Interviewer: A serine at the start of a helix sits in the middle of this site, on an anti-sigma factor antagonist from a candidate division KSB1 bacterium. The binder is a nanobody, numbered sequentially along its chain.

Target: MLFHFYSAEQMMYCETRHENKVLIVSIASHETHFALAHELRTTVFQHIDNGERRMLVDLSRCEFIDSTFLGVLVGSAKKMNAAQGEFKLAGLGRNVRRLLQLTNLNRVFEAYENRQEALAAFYNCREVF

Starting design: QVQLQESGGGLEQPGGSLRLSCATSGVLGSGNLIGWYRQAPGKQRELVATFIGGDGTRYADFVEGRFTISRDNAKNTVYLQMNGLRPEDTAVYYCHALDIRVGKLDANEYWGQGTQVTVSS

Folding the sequences together gives this model.
């Protein structure tokens, strides 16, 4: 039995699209899990290595994220910051916002109510702390 | 440096109980996560229960009130009390910690070796 054969016909949970020179990574799952965290890391790190400097992770379809996915979000922000780029989140539901608050990450990520607001923020000058 | 060691797995009958232990060899700061994942053969590894920061907890929906996460800080040990066991709970159970360093924008993962839980049908 060859479990790696899932890769060719598995559902892709991380959908990517460029809009206004921003790479949007949309999470097409109501909850995250171990495998989705790996897919996100691979997607984000490869795109940053290939020169992407404006990235938005859209969580509007996602109600619950687990600790492995959260770890990847932090690592992604760190990698983009080291590349002097911008990394933003959009569409955080109540459960995700609570997780960020309980982990003290609520002031680390630039997060917006929806994709449109986040995209607009890439074109406005703003100091990030 | 955090090291995690699980124990308490074994064979049990449906409806039975087990208590898993995760001994830690390091100190995790407030705002960190420590808890339990499981992986059945051919399945994805999935969250079971976790502490979030100080006193926050989260359980997967499939737990349905049957499992309780707890800890004894004096012993540096996190527990998973598993009641009402079902054949579907058969899996390797892993302790997992995410150590978040907000000032350095770091998150470091630690995994234990796993402990097998088998629930006969």
């Amino acid at each position: 039995m060859l479990f790696h054969f899932y890769s060719a016909e598995q559902m892709m949970y991380c959908e990517t699209r460029h809009e206004n020179k921003v790479l949007i990574v949309s999470i097409a799952s109501h909850e995250t899990h171990f495998a989705l965290a790996h897919e996100l890391r691979t997607t984000v790190f490869q795109h940053i290595d290939n020169g992407e400097r404006r990235m938005l992770v859209d969580l509007s379809r996602c109600e619950f994220i687990d600790s492995t996915f959260l770890g990847v979000l932090v690592g992604s922000a760190k990698k983009m910051n080291a590349a002097q780029g911008e990394f933003k989140l959009a569409g955080l539901g109540r459960n995700v916002r609570r997780l960020l608050q309980l982990t003290n990450l609520n002031r680390v990520f630039e997060a917006y109510e929806n994709r449109q607001e986040a995209l607009a923020a890439f074109y406005n000058c703003r100091e990030v702390f | 440096q955090v090291q995690l060691q699980e124990s308490g797995g074994g064979l049990e009958q449906p409806g039975g109980s087990l208590r898993l232990s995760c001994a830690t060899s390091g100190v995790l700061g407030s705002g960190n996560l420590i808890g339990w994942y499981r992986q059945a053969p051919g399945k994805q590894r999935e969250l079971v229960a976790t502490f979030i920061g100080g006193d926050g907890t989260r359980y997967a929906d499939f737990v349905e009130g049957r499992f309780t996460i707890s800890r004894d800080n004096a012993k540096n040990t996190v527990y998973l009390q598993m009641n009402g066991l079902r054949p579907e709970d058969t899996a390797v159970y892993y302790c997992h910690a995410l150590d978040i360093r907000v000032g350095k924008l770091d998150a470091n993962e630690y995994w234990g070796q796993g402990t097998q839980v088998t629930v006969s049908s």

How do they meet?

Designer: Every structure and binding effect here is computed, not measured. The binder's framework Tyr37 hydrogen-bonds to the target's Asp66 and to that serine, Ser67, which also bonds to His96 of the binder's CDR3 loop. The rest of CDR3 covers the helix and its neighbors, while CDR2 reaches the target's Phe64, Leu99 and Leu102.

Interviewer: What happens with R58I in CDR2 and A107I in CDR3?

Designer: Computed binding drops sharply, and no reliable pose emerges. Arg58 lay against the target's Phe64 and hydrogen-bonded to the Ile65 backbone, which an isoleucine side chain cannot do. Ala107 rested on the target's Val74, where extra bulk might crowd. Either edit could be responsible.

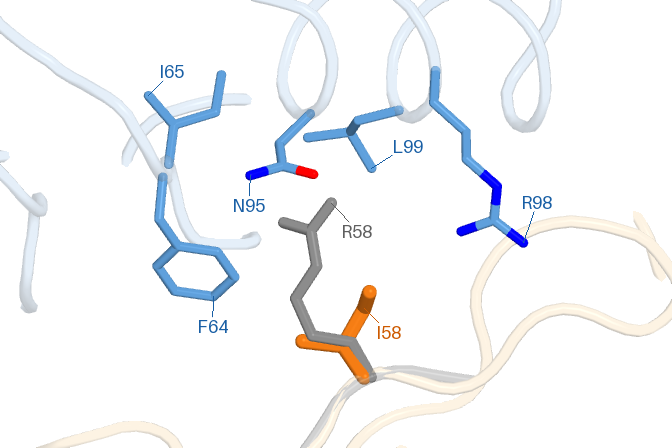
R58I overlaid on the earlier pose near the target's Phe64 and Ile65, with the old side chain gray, the new one orange and target residues blue. Each close-up shows one of several predicted models, with close polar atoms joined by dashes; only those that persist from model to model count as bonds in the text.

Interviewer: And K104T in CDR3?

Designer: It is predicted to be beneficial, and this becomes the working design. Both side chains only graze the target's Lys78, so removing a positive charge near that lysine may help. Elsewhere, the binder's Leu33 gains contact with the target's Thr103, and its Ala107 with Gly71.

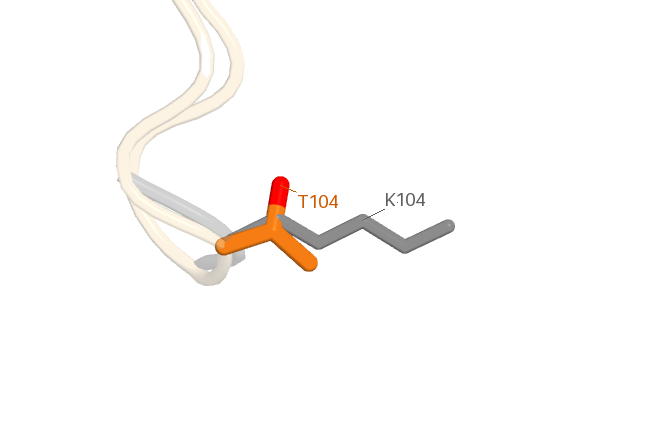
K104T, with no target residue close enough to draw.

Interviewer: How about I100V, T104E and A107V, all in CDR3?

Designer: That design ranks far lower. Shortening Ile100 keeps the target's Leu105 but loses Thr103, and Glu104 finds no steady partner. Val107 keeps the target's Val74 and gains a backbone hydrogen bond to Lys78, but leaves Gly71. The binder's Leu98 and Leu105 also lose contacts, suggesting a shifted loop.

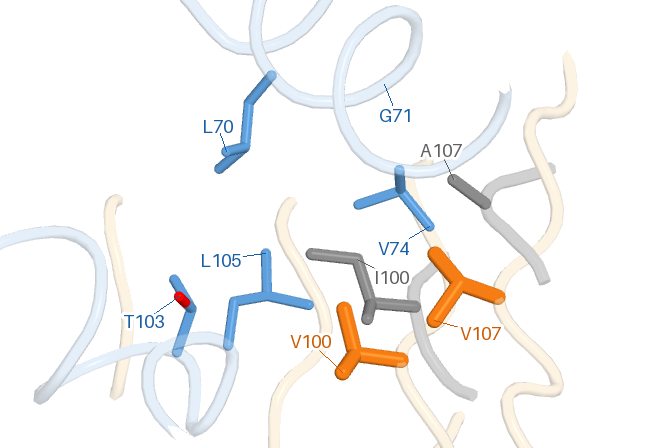
I100V and A107V beside the target's Gly71, Val74, Thr103 and Leu105.

Interviewer: What about E109H, late in CDR3?

Designer: The predicted effect is strongly negative, with no dependable pose. Glu109 only brushed the target's Thr68, so its contacts don't explain the loss.

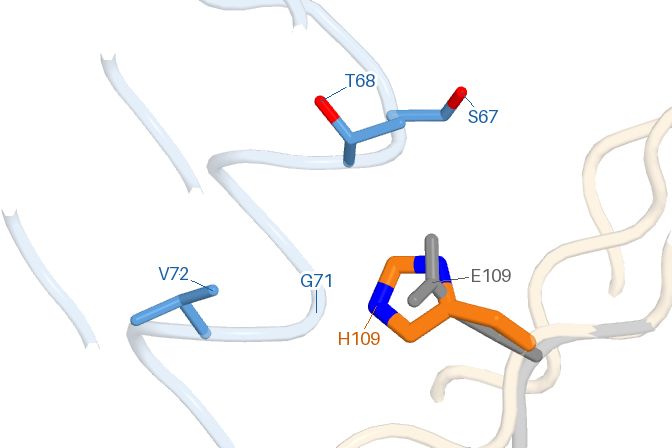
E109H overlaid on the earlier pose, near the target's Ser67 and Thr68.

Interviewer: Take L33M in CDR1, G54R in CDR2 and A107V.

Designer: Computed binding goes up, and all three carry forward. The longer, flexible Met33 keeps the target's Ser67 and Thr103 and adds Leu99. Position 54 has no steady contact before or after. Val107 covers the target's Gly71 and Val74 as alanine did, and the binder's Ile100 trades Thr103 for Val74. Better nonpolar packing is plausible, but no edit can be credited alone.

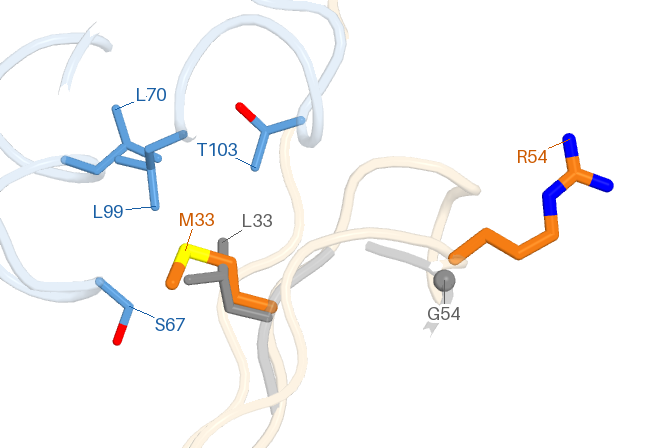
L33M and G54R, with the target's Ser67, Leu99 and Thr103.

Interviewer: What does V102I in CDR3 do together with E109H?

Designer: The pair is predicted to be neutral, so the working design stays. Position 102 moves from the target's Asn104 to Leu105, and His109 settles against Thr68, while the binder's Ile100 loses Leu70 and its Leu105 loses Ala77. The histidine's earlier penalty seems to depend on context.

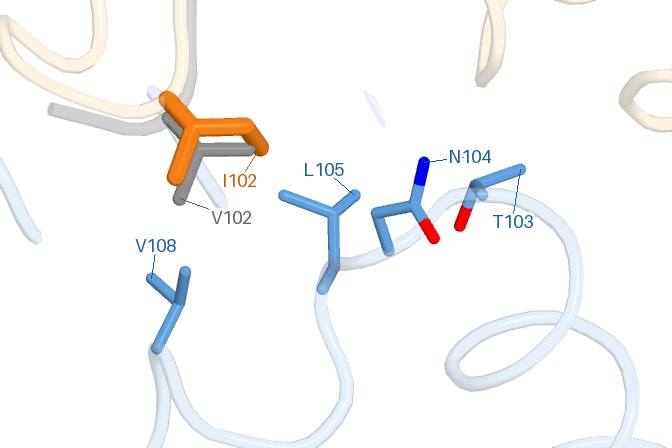
V102I near the target's Asn104, Leu105 and Val108.

Interviewer: And G31L in CDR1 with D99R in CDR3?

Designer: This design ranks higher and becomes the working design. Neither new side chain holds a steady contact, though Gly31 had skimmed the target around Thr103. The binder's Asn32 now rests on that threonine and hydrogen-bonds to its backbone. Met33 exchanges the target's Leu99 and Thr103 for Asp66, and Ile100 loses Leu70. The gain may come indirectly, from repositioned loops.

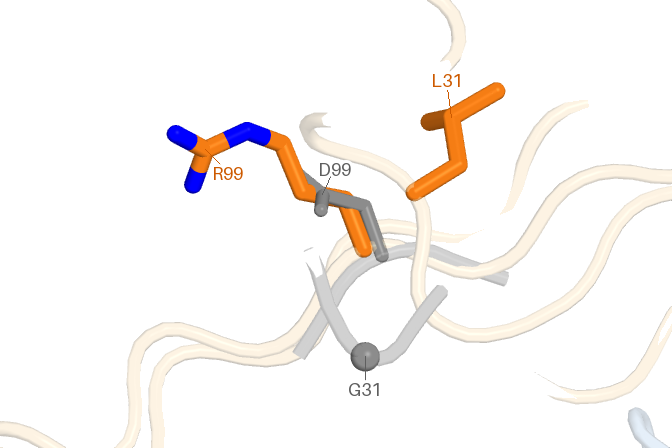
G31L and D99R, with the old binder overlaid on the new pose and no target residue close enough to draw.

Interviewer: How does V102S fare?

Designer: Computed binding is about level, and the edit isn't kept. Val102 now only skims the target's Asn104, Leu105 and Val108, and serine makes no steady contact, so there was probably little to lose.

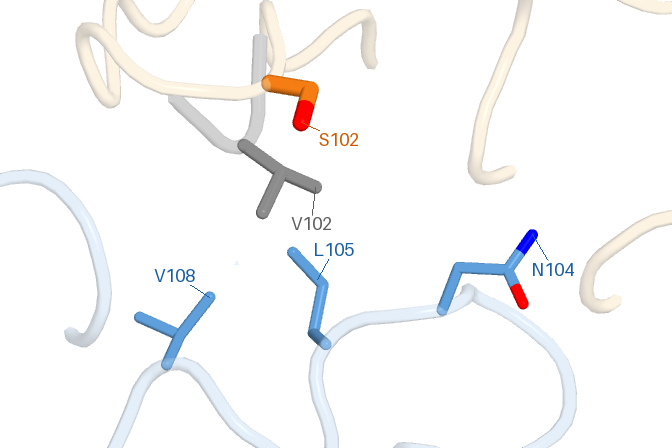
V102S beside the target's Asn104, Leu105 and Val108.

Interviewer: What of R54W, G56E and R58Y in CDR2?

Designer: Together they are predicted to be highly deleterious, leaving the pose uncertain. Arg54 and Gly56 hardly touched the target's Leu102, but Arg58 had a salt bridge with Glu31 as well as its Phe64 contact. Tyrosine cannot supply that charge, though the other edits may contribute.

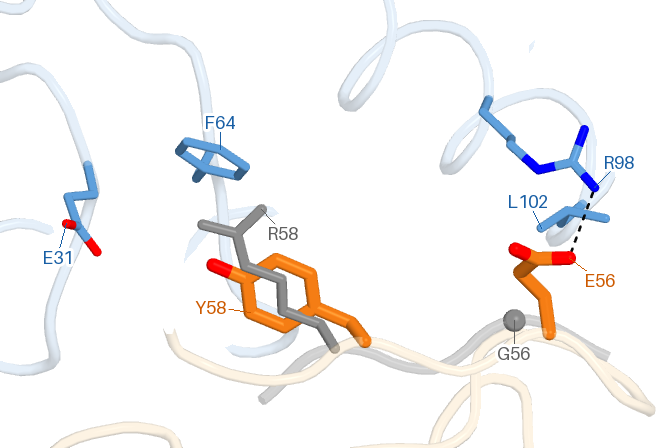
R58Y and G56E with the target's Glu31, Phe64, Arg98 and Leu102.

Interviewer: And R58N alone?

Designer: It ranks much lower. Asparagine still touches the target's Phe64, but it is short and uncharged, and the salt bridge to Glu31 disappears. That suggests arginine's reach and charge matter here.

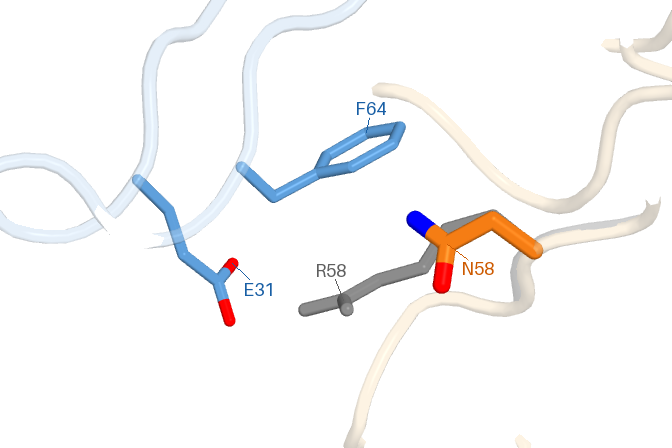
R58N beside the target's Glu31 and Phe64.

Interviewer: Suppose R58M comes with L98S in CDR3.

Designer: Computed binding falls steeply. Methionine gives up the target's Glu31 and Phe64, only grazing Ile65 and Leu99. Leu98 covered the target's Ser67, Leu70 and Gly71, whereas the small, polar serine scarcely reaches Ser67. The binder's Asn32 also lets go of Thr103. The edits' separate costs are unknown.

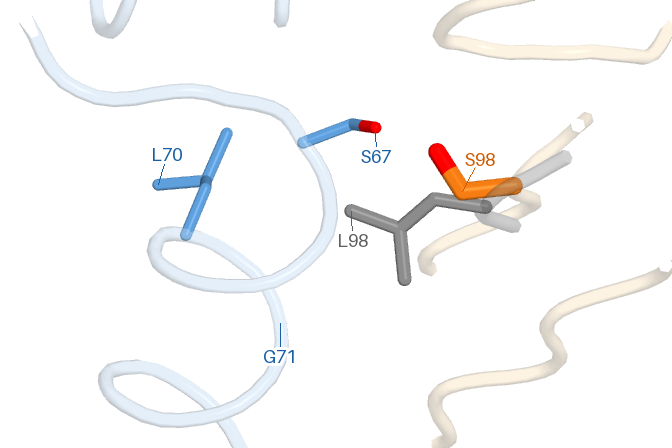
L98S with the target's Ser67, Leu70 and Gly71.

Interviewer: How about M33K in CDR1 and I52F in CDR2?

Designer: The predicted effect is heavily negative, and no trustworthy pose remains. Met33 lay against the target's Asp66 and Ser67, and Ile52 against Leu99 and Leu102. Lysine might bury a charge despite the nearby aspartate, or the phenylalanine ring might not fit against the leucines.

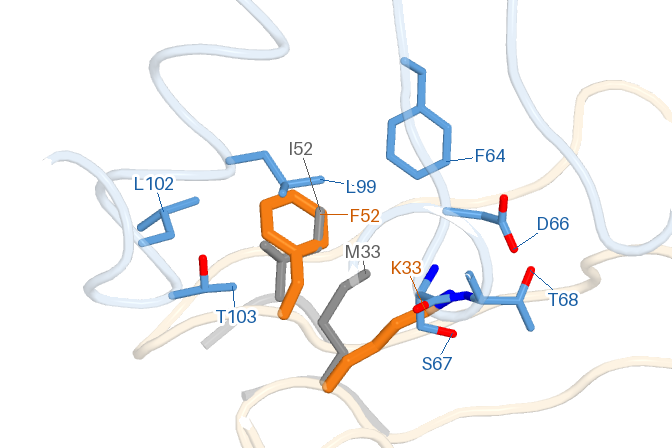
I52F and M33K overlaid on the earlier pose, near the target's Asp66, Ser67, Leu99 and Leu102.

Interviewer: And L98F?

Designer: That design ranks far lower. The ring touches the same target residues as leucine: Ser67, Leu70 and Gly71. However, the binder's Tyr37 loses its Asp66 hydrogen bond and Thr68 contact, and Met33 shifts from Asp66 to Leu99. Although the binder's Glu109 gains hydrogen bonds to Ser67 and Thr68, the bulk appears to disturb the central fit.

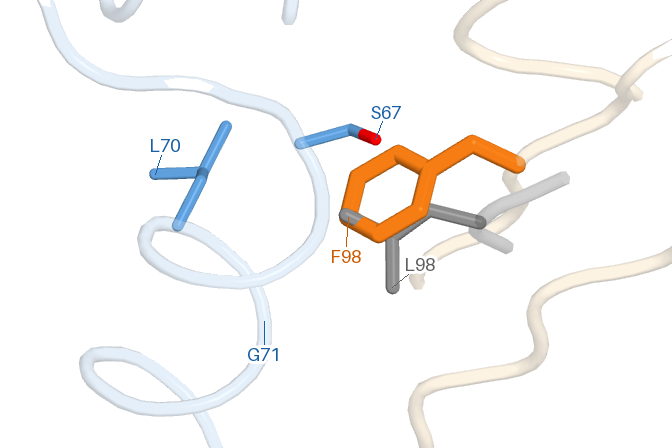
L98F against the target's Ser67, Leu70 and Gly71.

Interviewer: What about R54M and R58Y, with L105I in CDR3?

Designer: The combination is predicted to be severely deleterious, without a convincing pose. Arg54 was peripheral, but Arg58's charge is removed again. The binder's Leu105 nestled among the target's Val74, Ala77, Lys78 and Val108, where isoleucine's different branching may fit poorly. Its own effect can't be separated out.

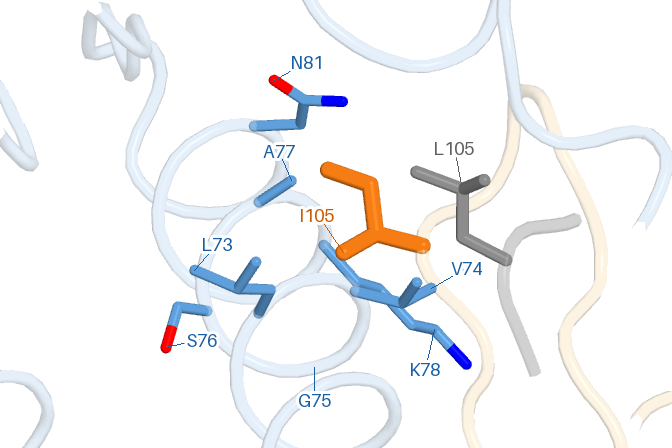
L105I overlaid on the earlier pose, near the target's Val74, Ala77 and Lys78.

Interviewer: And D106E in CDR3?

Designer: The predicted effect is neutral, and the working design stands. Aspartate formed a salt bridge with the target's Lys78, which the longer glutamate only brushes. The binder's Tyr37 gains a hydrogen bond to the Ser67 backbone. Either that compensates or the bridge contributes little.

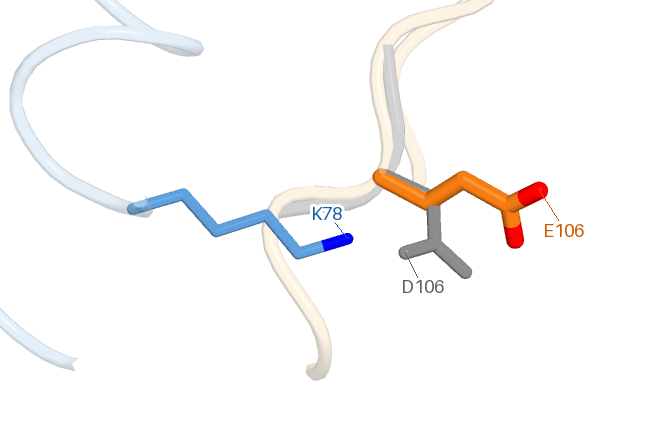
D106E beside the target's Lys78.

Interviewer: Which design is best overall?

Designer: The one carrying G31L, L33M, G54R, D99R, K104T and A107V. Its predicted binding is far above the start's, with a confidently modelled interface.

Final design: QVQLQESGGGLEQPGGSLRLSCATSGVLGSLNMIGWYRQAPGKQRELVATFIGRDGTRYADFVEGRFTISRDNAKNTVYLQMNGLRPEDTAVYYCHALRIRVGTLDVNEYWGQGTQVTVSS

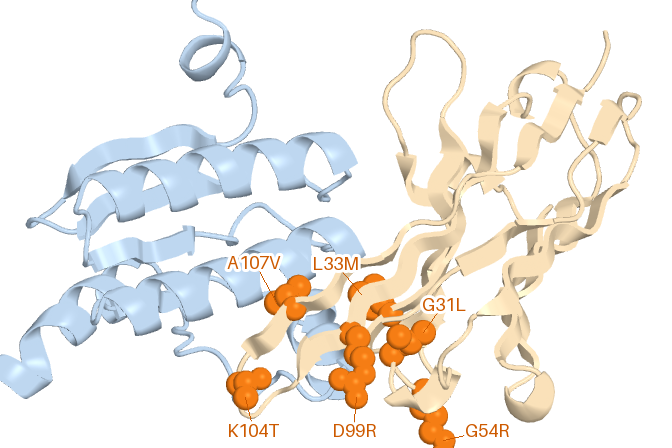
The final complex, with the target pale blue, the binder pale orange and side chains that differ from the start as orange spheres.

Interviewer: So what does this target want?

Designer: The predictions favor hydrogen bonding at its center, from the binder's Tyr37 and His96 to the target's Ser67, and from Tyr37 to Asp66. They favor arginine at binder position 58, spanning the target's Glu31 and Phe64, and a leucine-sized side chain at 98 over Leu70 and Gly71.

Around these, the best model uses nonpolar packing: the binder's Ile52 on Leu99 and Leu102, its Ile100, Leu105 and Val107 around Val74, and its framework Trp111 on Phe34 and Thr68. Binder positions 102 and 106 look more tolerant, and edits outside direct contact can still matter. The predictions argue against removing Arg58's charge, putting an aromatic ring at 98, or combining lysine at 33 with phenylalanine at 52.